Nanobody swaps against ribosome-binding factor A

Target, ribosome-binding factor A from Bacteria: MSSKSADKHPYPRSARVNEILREVISDVIVRLEDLDDRLGLLTVTGVETTPDLRHATVFFDSLTPEAKAGLEDRRVQIQGQVNAQTKMKRTPKLDFRIDPAVRSGESVEEIIRRLHAEDEQN
Starting nanobody: QVQLVESGGGLVQAGGSLRLSCAASGSLFNVAKMGWYRQAPGKQRELVAAINIVGRTSYADSVKGRFTISRDNAKNTVYLQMNSLKPGDTAVYYCNLLQYPGPRAIAYWGQGTQVTVSS

Folding the sequences together gives this model.
Amino acid sequence: MSSKSADKHPYPRSARVNEILREVISDVIVRLEDLDDRLGLLTVTGVETTPDLRHATVFFDSLTPEAKAGLEDRRVQIQGQVNAQTKMKRTPKLDFRIDPAVRSGESVEEIIRRLHAEDEQN
Amino acid sequence: QVQLVESGGGLVQAGGSLRLSCAASGSLFNVAKMGWYRQAPGKQRELVAAINIVGRTSYADSVKGRFTISRDNAKNTVYLQMNSLKPGDTAVYYCNLLQYPGPRAIAYWGQGTQVTVSS
Repeated sequence: MSSKSADKHPYPRSARVNEILREVISDVIVRLEDLDDRLGLLTVTGVETTPDLRHATVFFDSLTPEAKAGLEDRRVQIQGQVNAQTKMKRTPKLDFRIDPAVRSGESVEEIIRRLHAEDEQN
Repeated sequence: QVQLVESGGGLVQAGGSLRLSCAASGSLFNVAKMGWYRQAPGKQRELVAAINIVGRTSYADSVKGRFTISRDNAKNTVYLQMNSLKPGDTAVYYCNLLQYPGPRAIAYWGQGTQVTVSS
């Protein structure tokens, strides 16, 4: 058997990648919080990668506009440290979002409206 | 699995102080952060203060310099010392705990404790 390129289990691999990325990204961000006061105190609640591993959404329990701006300014730095720590052949491009599951202050109307607008793409 | 027990709320005059407590119990594992949120009538719940496992803290701009969050390392208990209280601090205060029992974080919430600041 020469080489096999089709015999992998992407869902166990993808779930493992998400867990590794959550831990690594959390560590990177904690270190950045000492350097950039805009970040405050962020907690990564989860990471979801696309199946092709080109993109990853990083969810936070809270994310102020200032914190989001700080993360955006440092995106390439964060991605570089993720690559260095995970040794992945391809480092996904990171997108930073608030986790709707832990943001419980919204009205019922706002939650429903947001979910309908989001049924969307992702 | 995780229970949060809040105490310390009440009625206080403007300029006064209160200390909130929140004790966490149950299956505590890989606790990432504990904190306090508040919700006034007709408003969205907002983060007030948080403290992570290594003791780093953060505060909403509206409470900086007046409120202090702290943690008892041995008891999984967080405190919110609230000084120089203003009528605008009137809200239900909720304790929050975020931990990783698996690959995703799970948030736990207390029942809330009322803080009322009279002018």

The target is a small bacterial protein that helps the small ribosomal subunit mature. Both chains are numbered sequentially from their first residue, so nanobody positions may differ from the usual antibody schemes. Structures and outcomes alike were computed, and no change in binding was checked by measurement.

The site on the target is mixed. The loop G40, L41, L42 and T43 offers a greasy patch around L41, with the acid D61 close by. Strand residues T45, G46, E48 and F59 form the middle, and helix residues E19 and R22 add one charge of each sign. V102 and V108 are nonpolar, while D99 is another acid.

In the starting model, the nanobody's K33 in CDR1 hydrogen-bonded to the backbone of L41 and to T43, and formed a salt bridge with the target's D61. From CDR2, N52, R56 and S58 all touched L41, and R56 also paired with the acids E33 and D34. CDR3 did the rest: L98 lay against T43, T45 and D61, Y100 and P103 met the R22 and E19 region, R104 paired with E48 and D99, A105 hydrogen-bonded backbone to backbone with T45, and A107 rested on V102.

1. The first mutant carried one CDR2 swap, R56->P, in the starting design. It was inferior by the score, and the start remained the current lead. R56 had paired with the target's E33 and D34 and lain against L41. Proline has no charge to offer those acids, which probably explains the predicted loss. The variant's own placement was too uncertain to show what replaced the contacts.

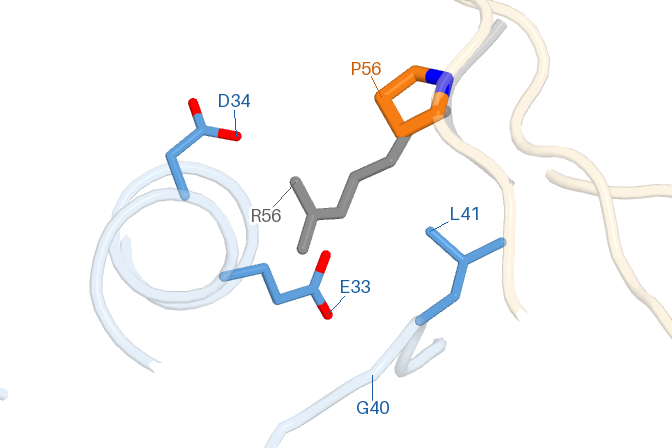
Close-up of R56->P laid onto the earlier design's pose, with the old side chain gray, the new one orange and the target's E33, D34, G40 and L41 blue. In every panel, a dashed line is a polar contact in that particular model; the text goes by what most predictions agree on, which may be fewer bonds.

2. The next mutant combined V54->D in CDR2 with Y100->N and P101->S in CDR3. It was superior by the score, so all three swaps were carried forward. Y100 had lain against the target's R22 and hydrogen-bonded to the backbone of V44; N100 instead made a hydrogen bond to R22. Positions 54 and 101 had no steady target contact before or after. Nearby, the backbone hydrogen bond to R22 passed from P103 to G102, and L98 lost its contact with T45. A small polar side chain plausibly suits charged R22, but the three swaps came together and the gain cannot be assigned to one.

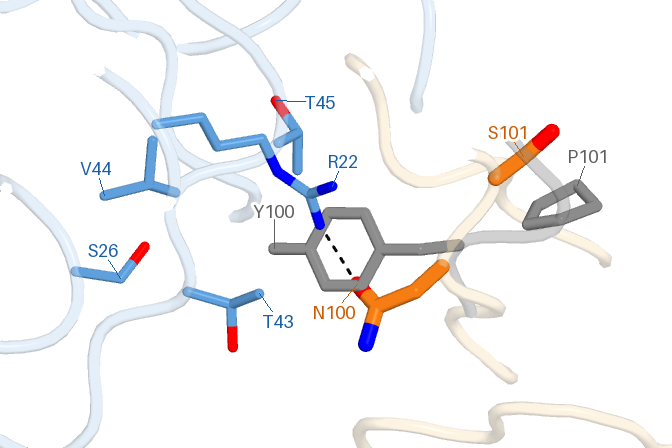
Close-up of Y100->N and P101->S, with the target's R22, S26, T43, V44 and T45.

3. Three CDR3 swaps were then made in the current lead: G102->A, P103->Y and A107->E. The modelled interface deteriorated badly, and the lead stood. In the lead, G102 gave a backbone hydrogen bond to R22, P103 touched E19, and A107 rested on V102. None of the replacements could be placed with confidence. A charged glutamate is an unlikely partner for nonpolar V102, which may have contributed, but the mutant does not separate that swap from the other two.

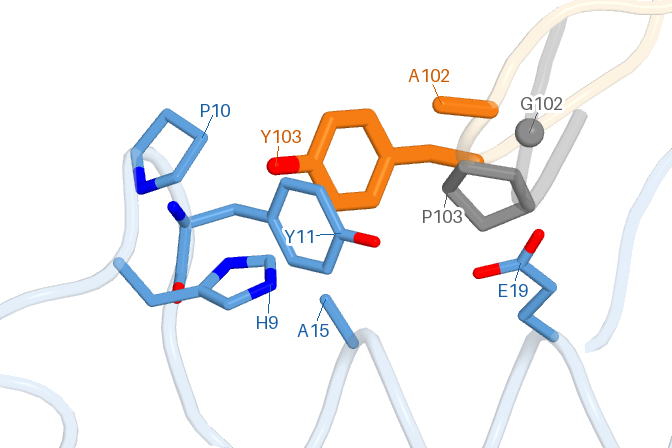
Close-up of P103->Y and G102->A laid onto the earlier design's pose, with the target's H9, P10, Y11, A15 and E19.

4. Next came a single swap in CDR3, G102->S. This mutant scored above the current lead and replaced it, adding S102 to the three swaps already held. The backbone of G102 had hydrogen-bonded to the target's R22; the side chain of S102 hydrogen-bonded to E19, while the backbone of S101 took up R22. S58 gained a contact with G40 and L98 regained T45, though P103 let go of E19. The likely benefit is a small polar group facing an acid, where glycine had no side chain to offer.

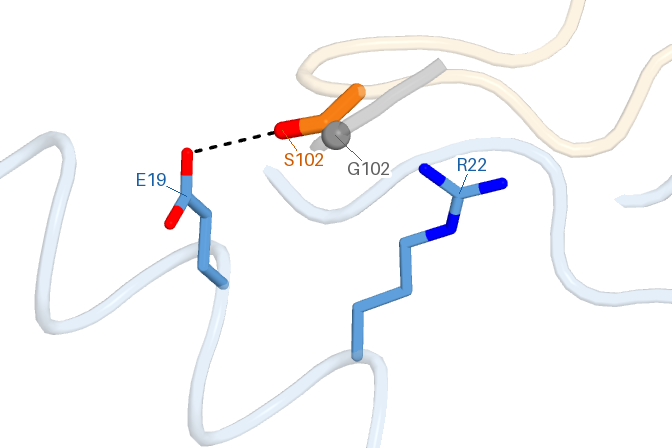
Close-up of G102->S, with the target's E19 and R22.

5. P103->I was tried alone in the new lead. It brought a predicted loss and was dropped. P103 had made a backbone hydrogen bond to R22. I103 lay against E19 instead, and with it went the S102 hydrogen bond to E19 and the R104 contact with F59. A nonpolar side chain against a charged glutamate is probably a poor return for two lost hydrogen bonds.

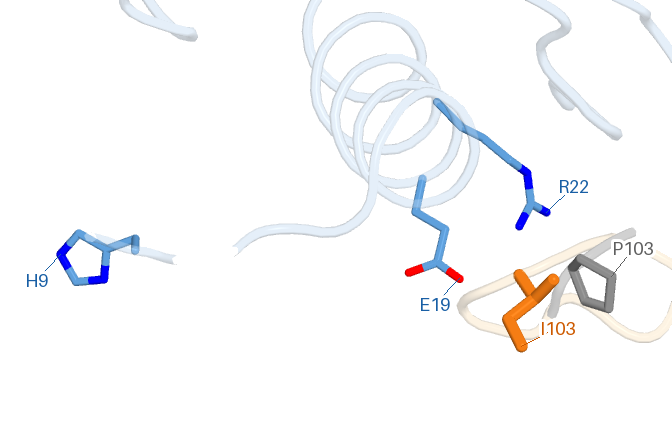
Close-up of P103->I, with the target's H9, E19 and R22.

6. The swap N52->D in CDR2 left the score about level, and the lead was kept. N52 had rested on the target's L41, whereas D52 grazed it only lightly. R104 also lost F59, and the nanobody's own D61 came near the target's E66, two like charges. Asparagine and aspartate are similar in size, which may be why so little changed, and the added charge found no partner here.

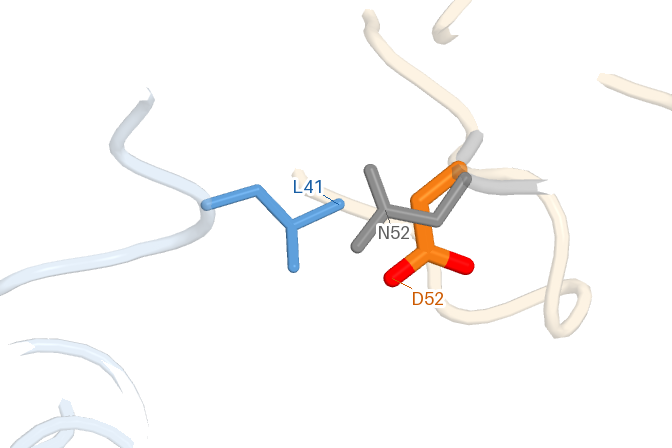
Close-up of N52->D, with the target's L41.

7. Another mutant joined N52->Q and S58->R in CDR2 to I106->V in CDR3. It scored far below the current lead, which stayed in place. Q52 still touched L41; R58 kept L41 but lost G40; V106 gave up a faint brush with V108. K33, itself unaltered, no longer lay against L41. These losses look modest beside so large a predicted drop, so the contacts do not fully explain it, and no one swap can be blamed.

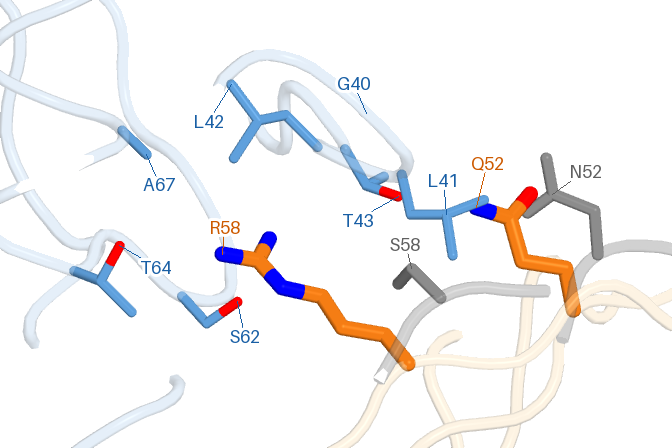
Close-up of S58->R and N52->Q, with the target's G40, L41, L42, T43, S62, T64 and A67.

8. A50->N, also in CDR2, was essentially neutral by the score and was not carried forward. A50 had only skimmed L41. N50 lay against it and hydrogen-bonded to its backbone, which looks like an improvement on its own. However, K33 lost its packing against L41, and the nanobody's D61 again sat near the target's E66. Contacts gained and lost at the same residue probably cancelled out.

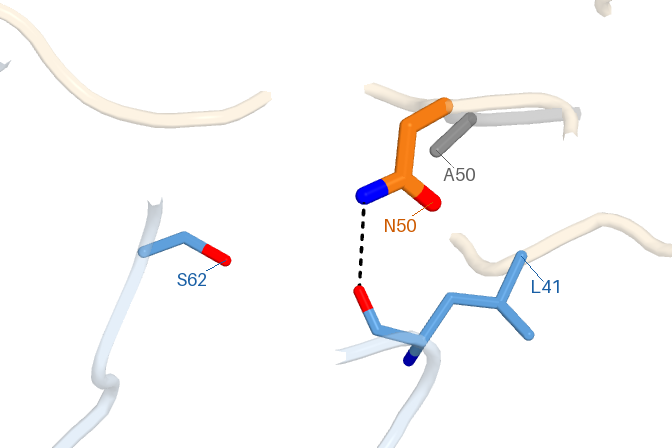
Close-up of A50->N, with the target's L41 and S62.

9. Three CDR3 swaps followed, S101->D, R104->H and I106->V. The mutant was inferior by the score, and the lead held. D101 kept the backbone hydrogen bond to R22. R104 had touched T45 and F59 and formed a salt bridge with D99; H104 turned to G46, E48 and V108, with a hydrogen bond to E48. V106 lost the slight contact with V108. Histidine is smaller than arginine and less reliably charged, so the lost pairing with D99 may have mattered, though the swaps were not tested apart.

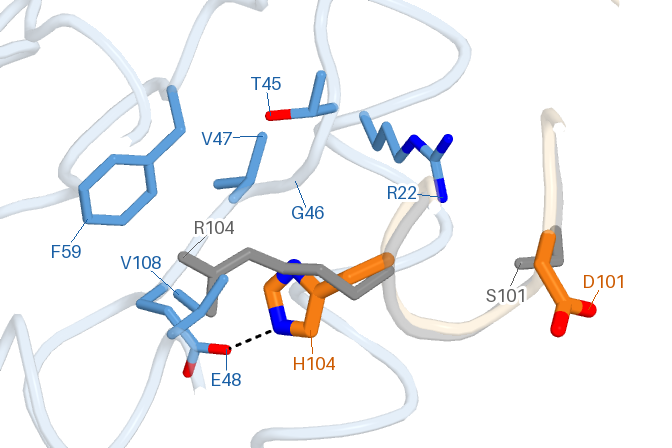
Close-up of R104->H and S101->D, with the target's R22, T45, G46, V47, E48, F59 and V108.

10. N52->Y placed an aromatic ring in CDR2. The modelled interface deteriorated sharply, and the swap was set aside. Y52 itself looked well occupied, still on L41 and now hydrogen-bonded to T43, and S102 gained a contact with E19. But K33 lost both its hydrogen bond to the L41 backbone and its packing there, and S58 lost G40. The larger side chain probably crowded its neighbours around L41.

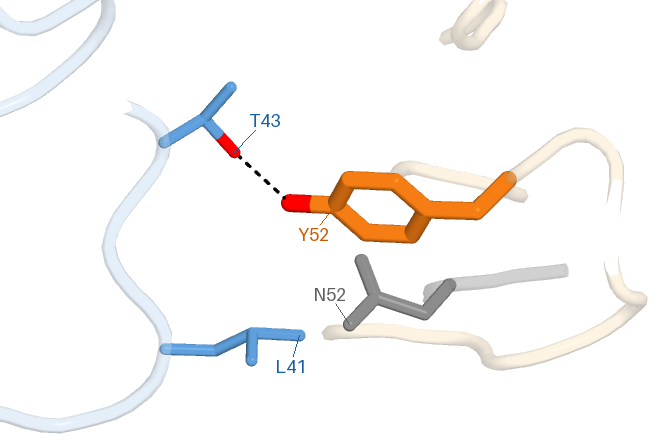
Close-up of N52->Y, with the target's L41 and T43.

11. R104->L removed the charge at the centre of CDR3. It scored far below the lead and was rejected. The salt bridge with D99 and the packing on T45 and F59 gave way to light touches on R22, T45, G46 and V47. S58 also lost G40, and the nanobody's D61 moved close to the target's E66. Leucine cannot pair with an acid, the likeliest reason for the large predicted loss.

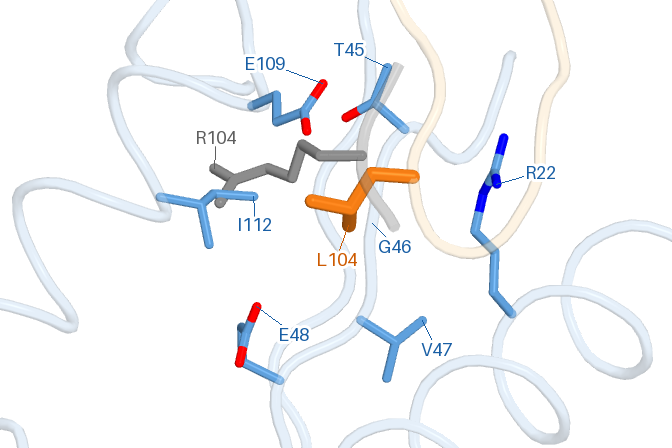
Close-up of R104->L, with the target's R22, T45, G46, V47, E48, E109 and I112.

12. T57->W in CDR2 was combined with S102->K and I106->L in CDR3. The score hardly moved, and the lead was retained. W57 skimmed L41 just as T57 had. K102 lost the hydrogen bond to E19 and came only loosely near R22, a residue of like charge, while L106 lost its weak contact with V108. Nothing in the contacts shows what made up for the missing hydrogen bond, and one swap may have masked another.

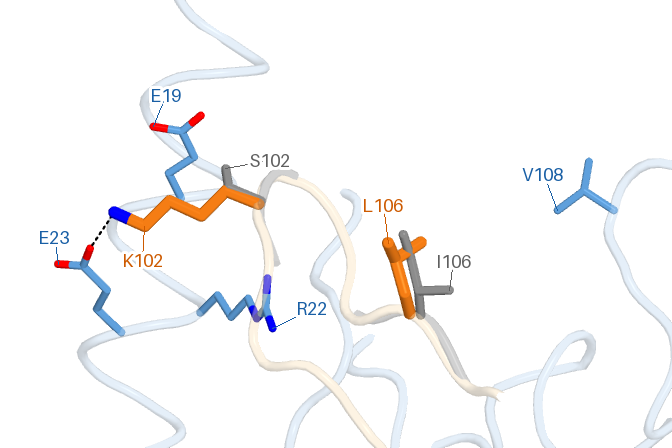
Close-up of S102->K and I106->L, with the target's E19, R22, E23 and V108.

13. N100->L tested one of the carried-forward positions by itself. The result was a large predicted loss, and N100 stayed. Its hydrogen bond to R22 disappeared, leaving L100 with faint contacts to R22, T43 and V44. A leucine side chain cannot hydrogen-bond, so it probably wastes the polar partner that R22 provides.

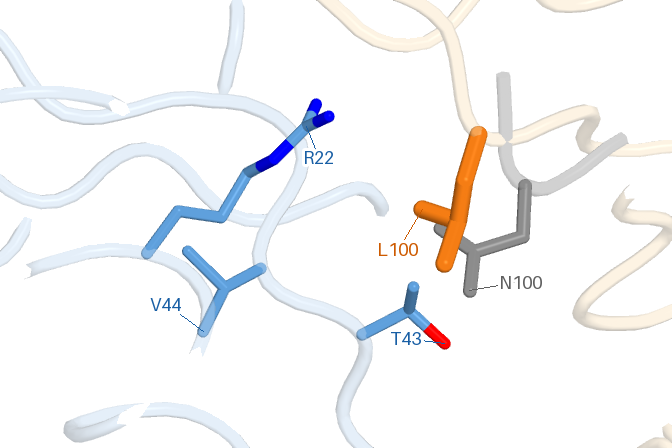
Close-up of N100->L, with the target's R22, T43 and V44.

14. N52->F put a ring without a hydroxyl at position 52. This mutant scored below the current lead, which was left unchanged. F52 still lay against L41, but K33 again lost its hydrogen bond to the L41 backbone and its packing, and S58 again lost G40. As with tyrosine, bulk is the probable trouble: the new side chain kept its own contact at its neighbours' expense.

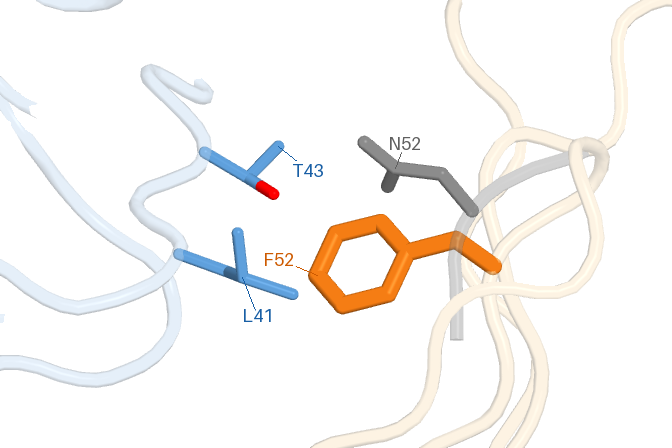
Close-up of N52->F, with the target's L41 and T43.

15. R104->V returned to the middle of CDR3. It was inferior by the score, though by less than leucine had been, and R104 remained. The D99 salt bridge and the contacts with T45 and F59 were replaced by slight touches on R22, T45 and G46. Q44 gained a contact with the target's R103, while the nanobody's D61 again neared E66. The missing positive charge is again the likely cause; why valine fared less badly than leucine is not clear from the contacts.

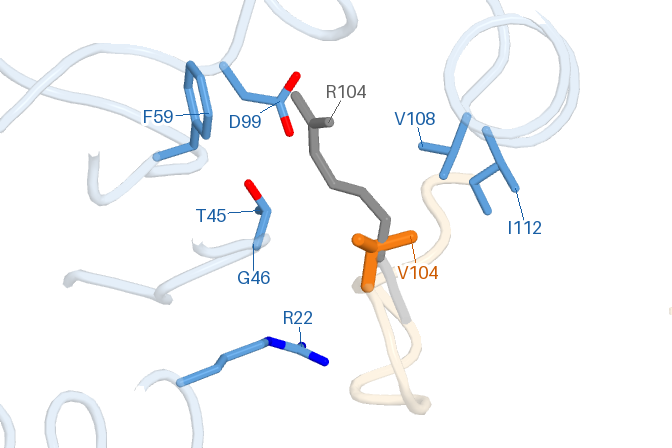
Close-up of R104->V, with the target's R22, T45, G46, F59, D99, V108 and I112.

16. T57->N, S101->G and A107->P were introduced together. The mutant was far inferior by the score, and none of the three was kept. In the lead, T57 skimmed L41, the backbone of S101 hydrogen-bonded to R22, and A107 rested on V102. The replacements had no trustworthy placement, so neither the cause nor the responsible swap can be read from the model.

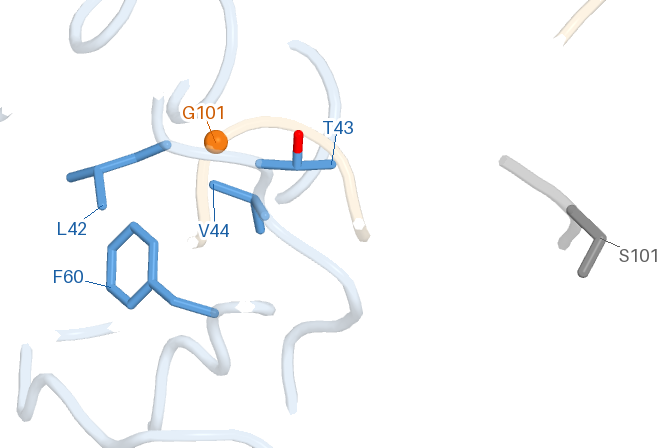
Close-up of S101->G laid onto the earlier design's pose, with the target's L42, T43, V44 and F60.

17. K33->F exchanged the CDR1 lysine for an aromatic residue. The predicted loss was large, and K33 stayed. This lysine had hydrogen-bonded to the L41 backbone and to T43, packed on L41 and formed a salt bridge with the target's D61. F33 could not be placed confidently, but phenylalanine has neither the charge for D61 nor a side-chain group for hydrogen bonding, which fits the drop.

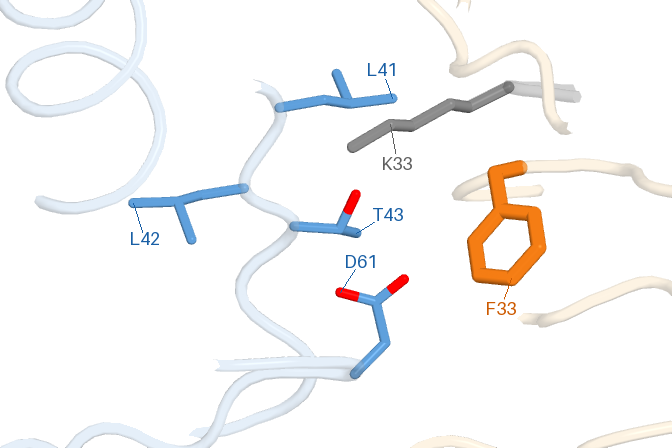
Close-up of K33->F, with the target's L41, L42, T43 and D61.

18. T57->N was made alone in CDR2. It scored level with the current lead and was not adopted. Both T57 and N57 only grazed L41. One small polar residue replaced another at the edge of the contact, so little change is unsurprising. It also suggests that this swap was not, by itself, behind the heavy loss in mutant 16.

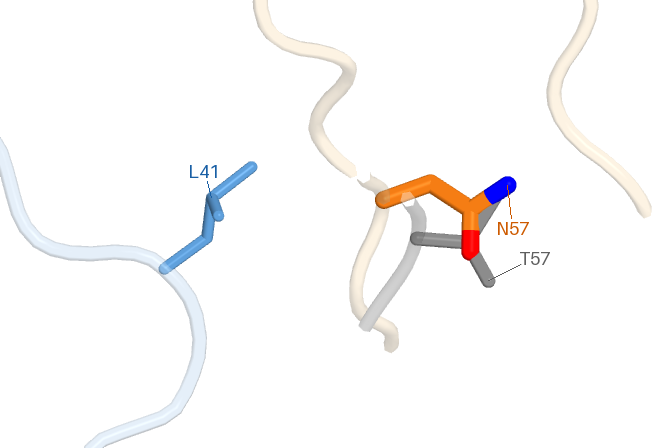
Close-up of T57->N, with the target's L41.

The overall best was therefore the lead set by mutant 4, the starting design with V54->D, Y100->N, P101->S and G102->S. It scored far above the start, with moderate confidence in its modelled interface.

Final nanobody: QVQLVESGGGLVQAGGSLRLSCAASGSLFNVAKMGWYRQAPGKQRELVAAINIDGRTSYADSVKGRFTISRDNAKNTVYLQMNSLKPGDTAVYYCNLLQNSSPRAIAYWGQGTQVTVSS

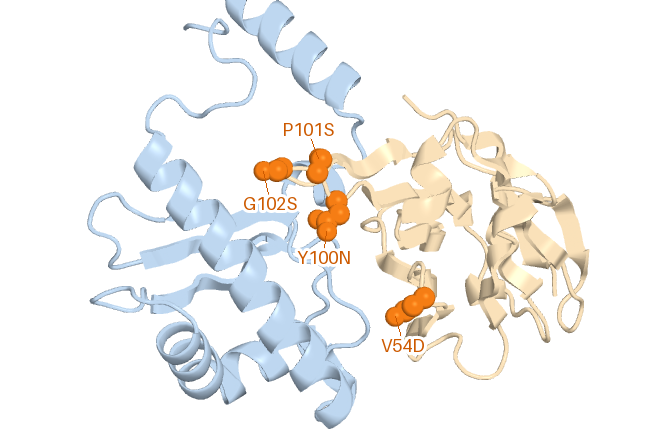
The whole final complex, with the target pale blue, the nanobody pale orange and the side chains that differ from the start shown as orange spheres.

The predictions favor a binder that answers this target's charges and keeps its side chains small around L41. K33 is a key position: it reaches the target's D61, T43 and the L41 backbone, and phenylalanine there was heavily penalized. R104 needs its positive charge for D99 and enough length to touch T45 and F59. Leucine and valine both lost out there, and histidine did too, though in company with other swaps.

Against E19 and R22, small polar residues look best. N100 is well supported, since leucine alone was much worse. S102 improved on glycine when tested singly, although a lysine there, mixed with two other swaps, cost nothing overall, so serine may not be essential. P103 is better left alone than made isoleucine. The parts played by D54 and S101 remain unresolved.

Around L41, N52 is best kept small. Aspartate was tolerated, whereas tyrosine and phenylalanine held L41 but cost K33 its contacts. R56 also seems worth keeping, though proline was its only test and that was in the starting design, where R56 paired with E33 and D34; in the final model it touches only L41. Positions 50 and 57 appear permissive. A107, small and nonpolar against V102, is a sensible residue to preserve, but its replacements were only tried in groups.

The broader lesson is to judge a swap by its neighbours as well as by its own contacts. Y52 gained a hydrogen bond and still scored far below the lead, apparently because K33 lost more. What to avoid here, on these predictions, is bulk beside K33, nonpolar side chains facing R22 or E19, and any swap that strips the positive charge opposite D61 or D99.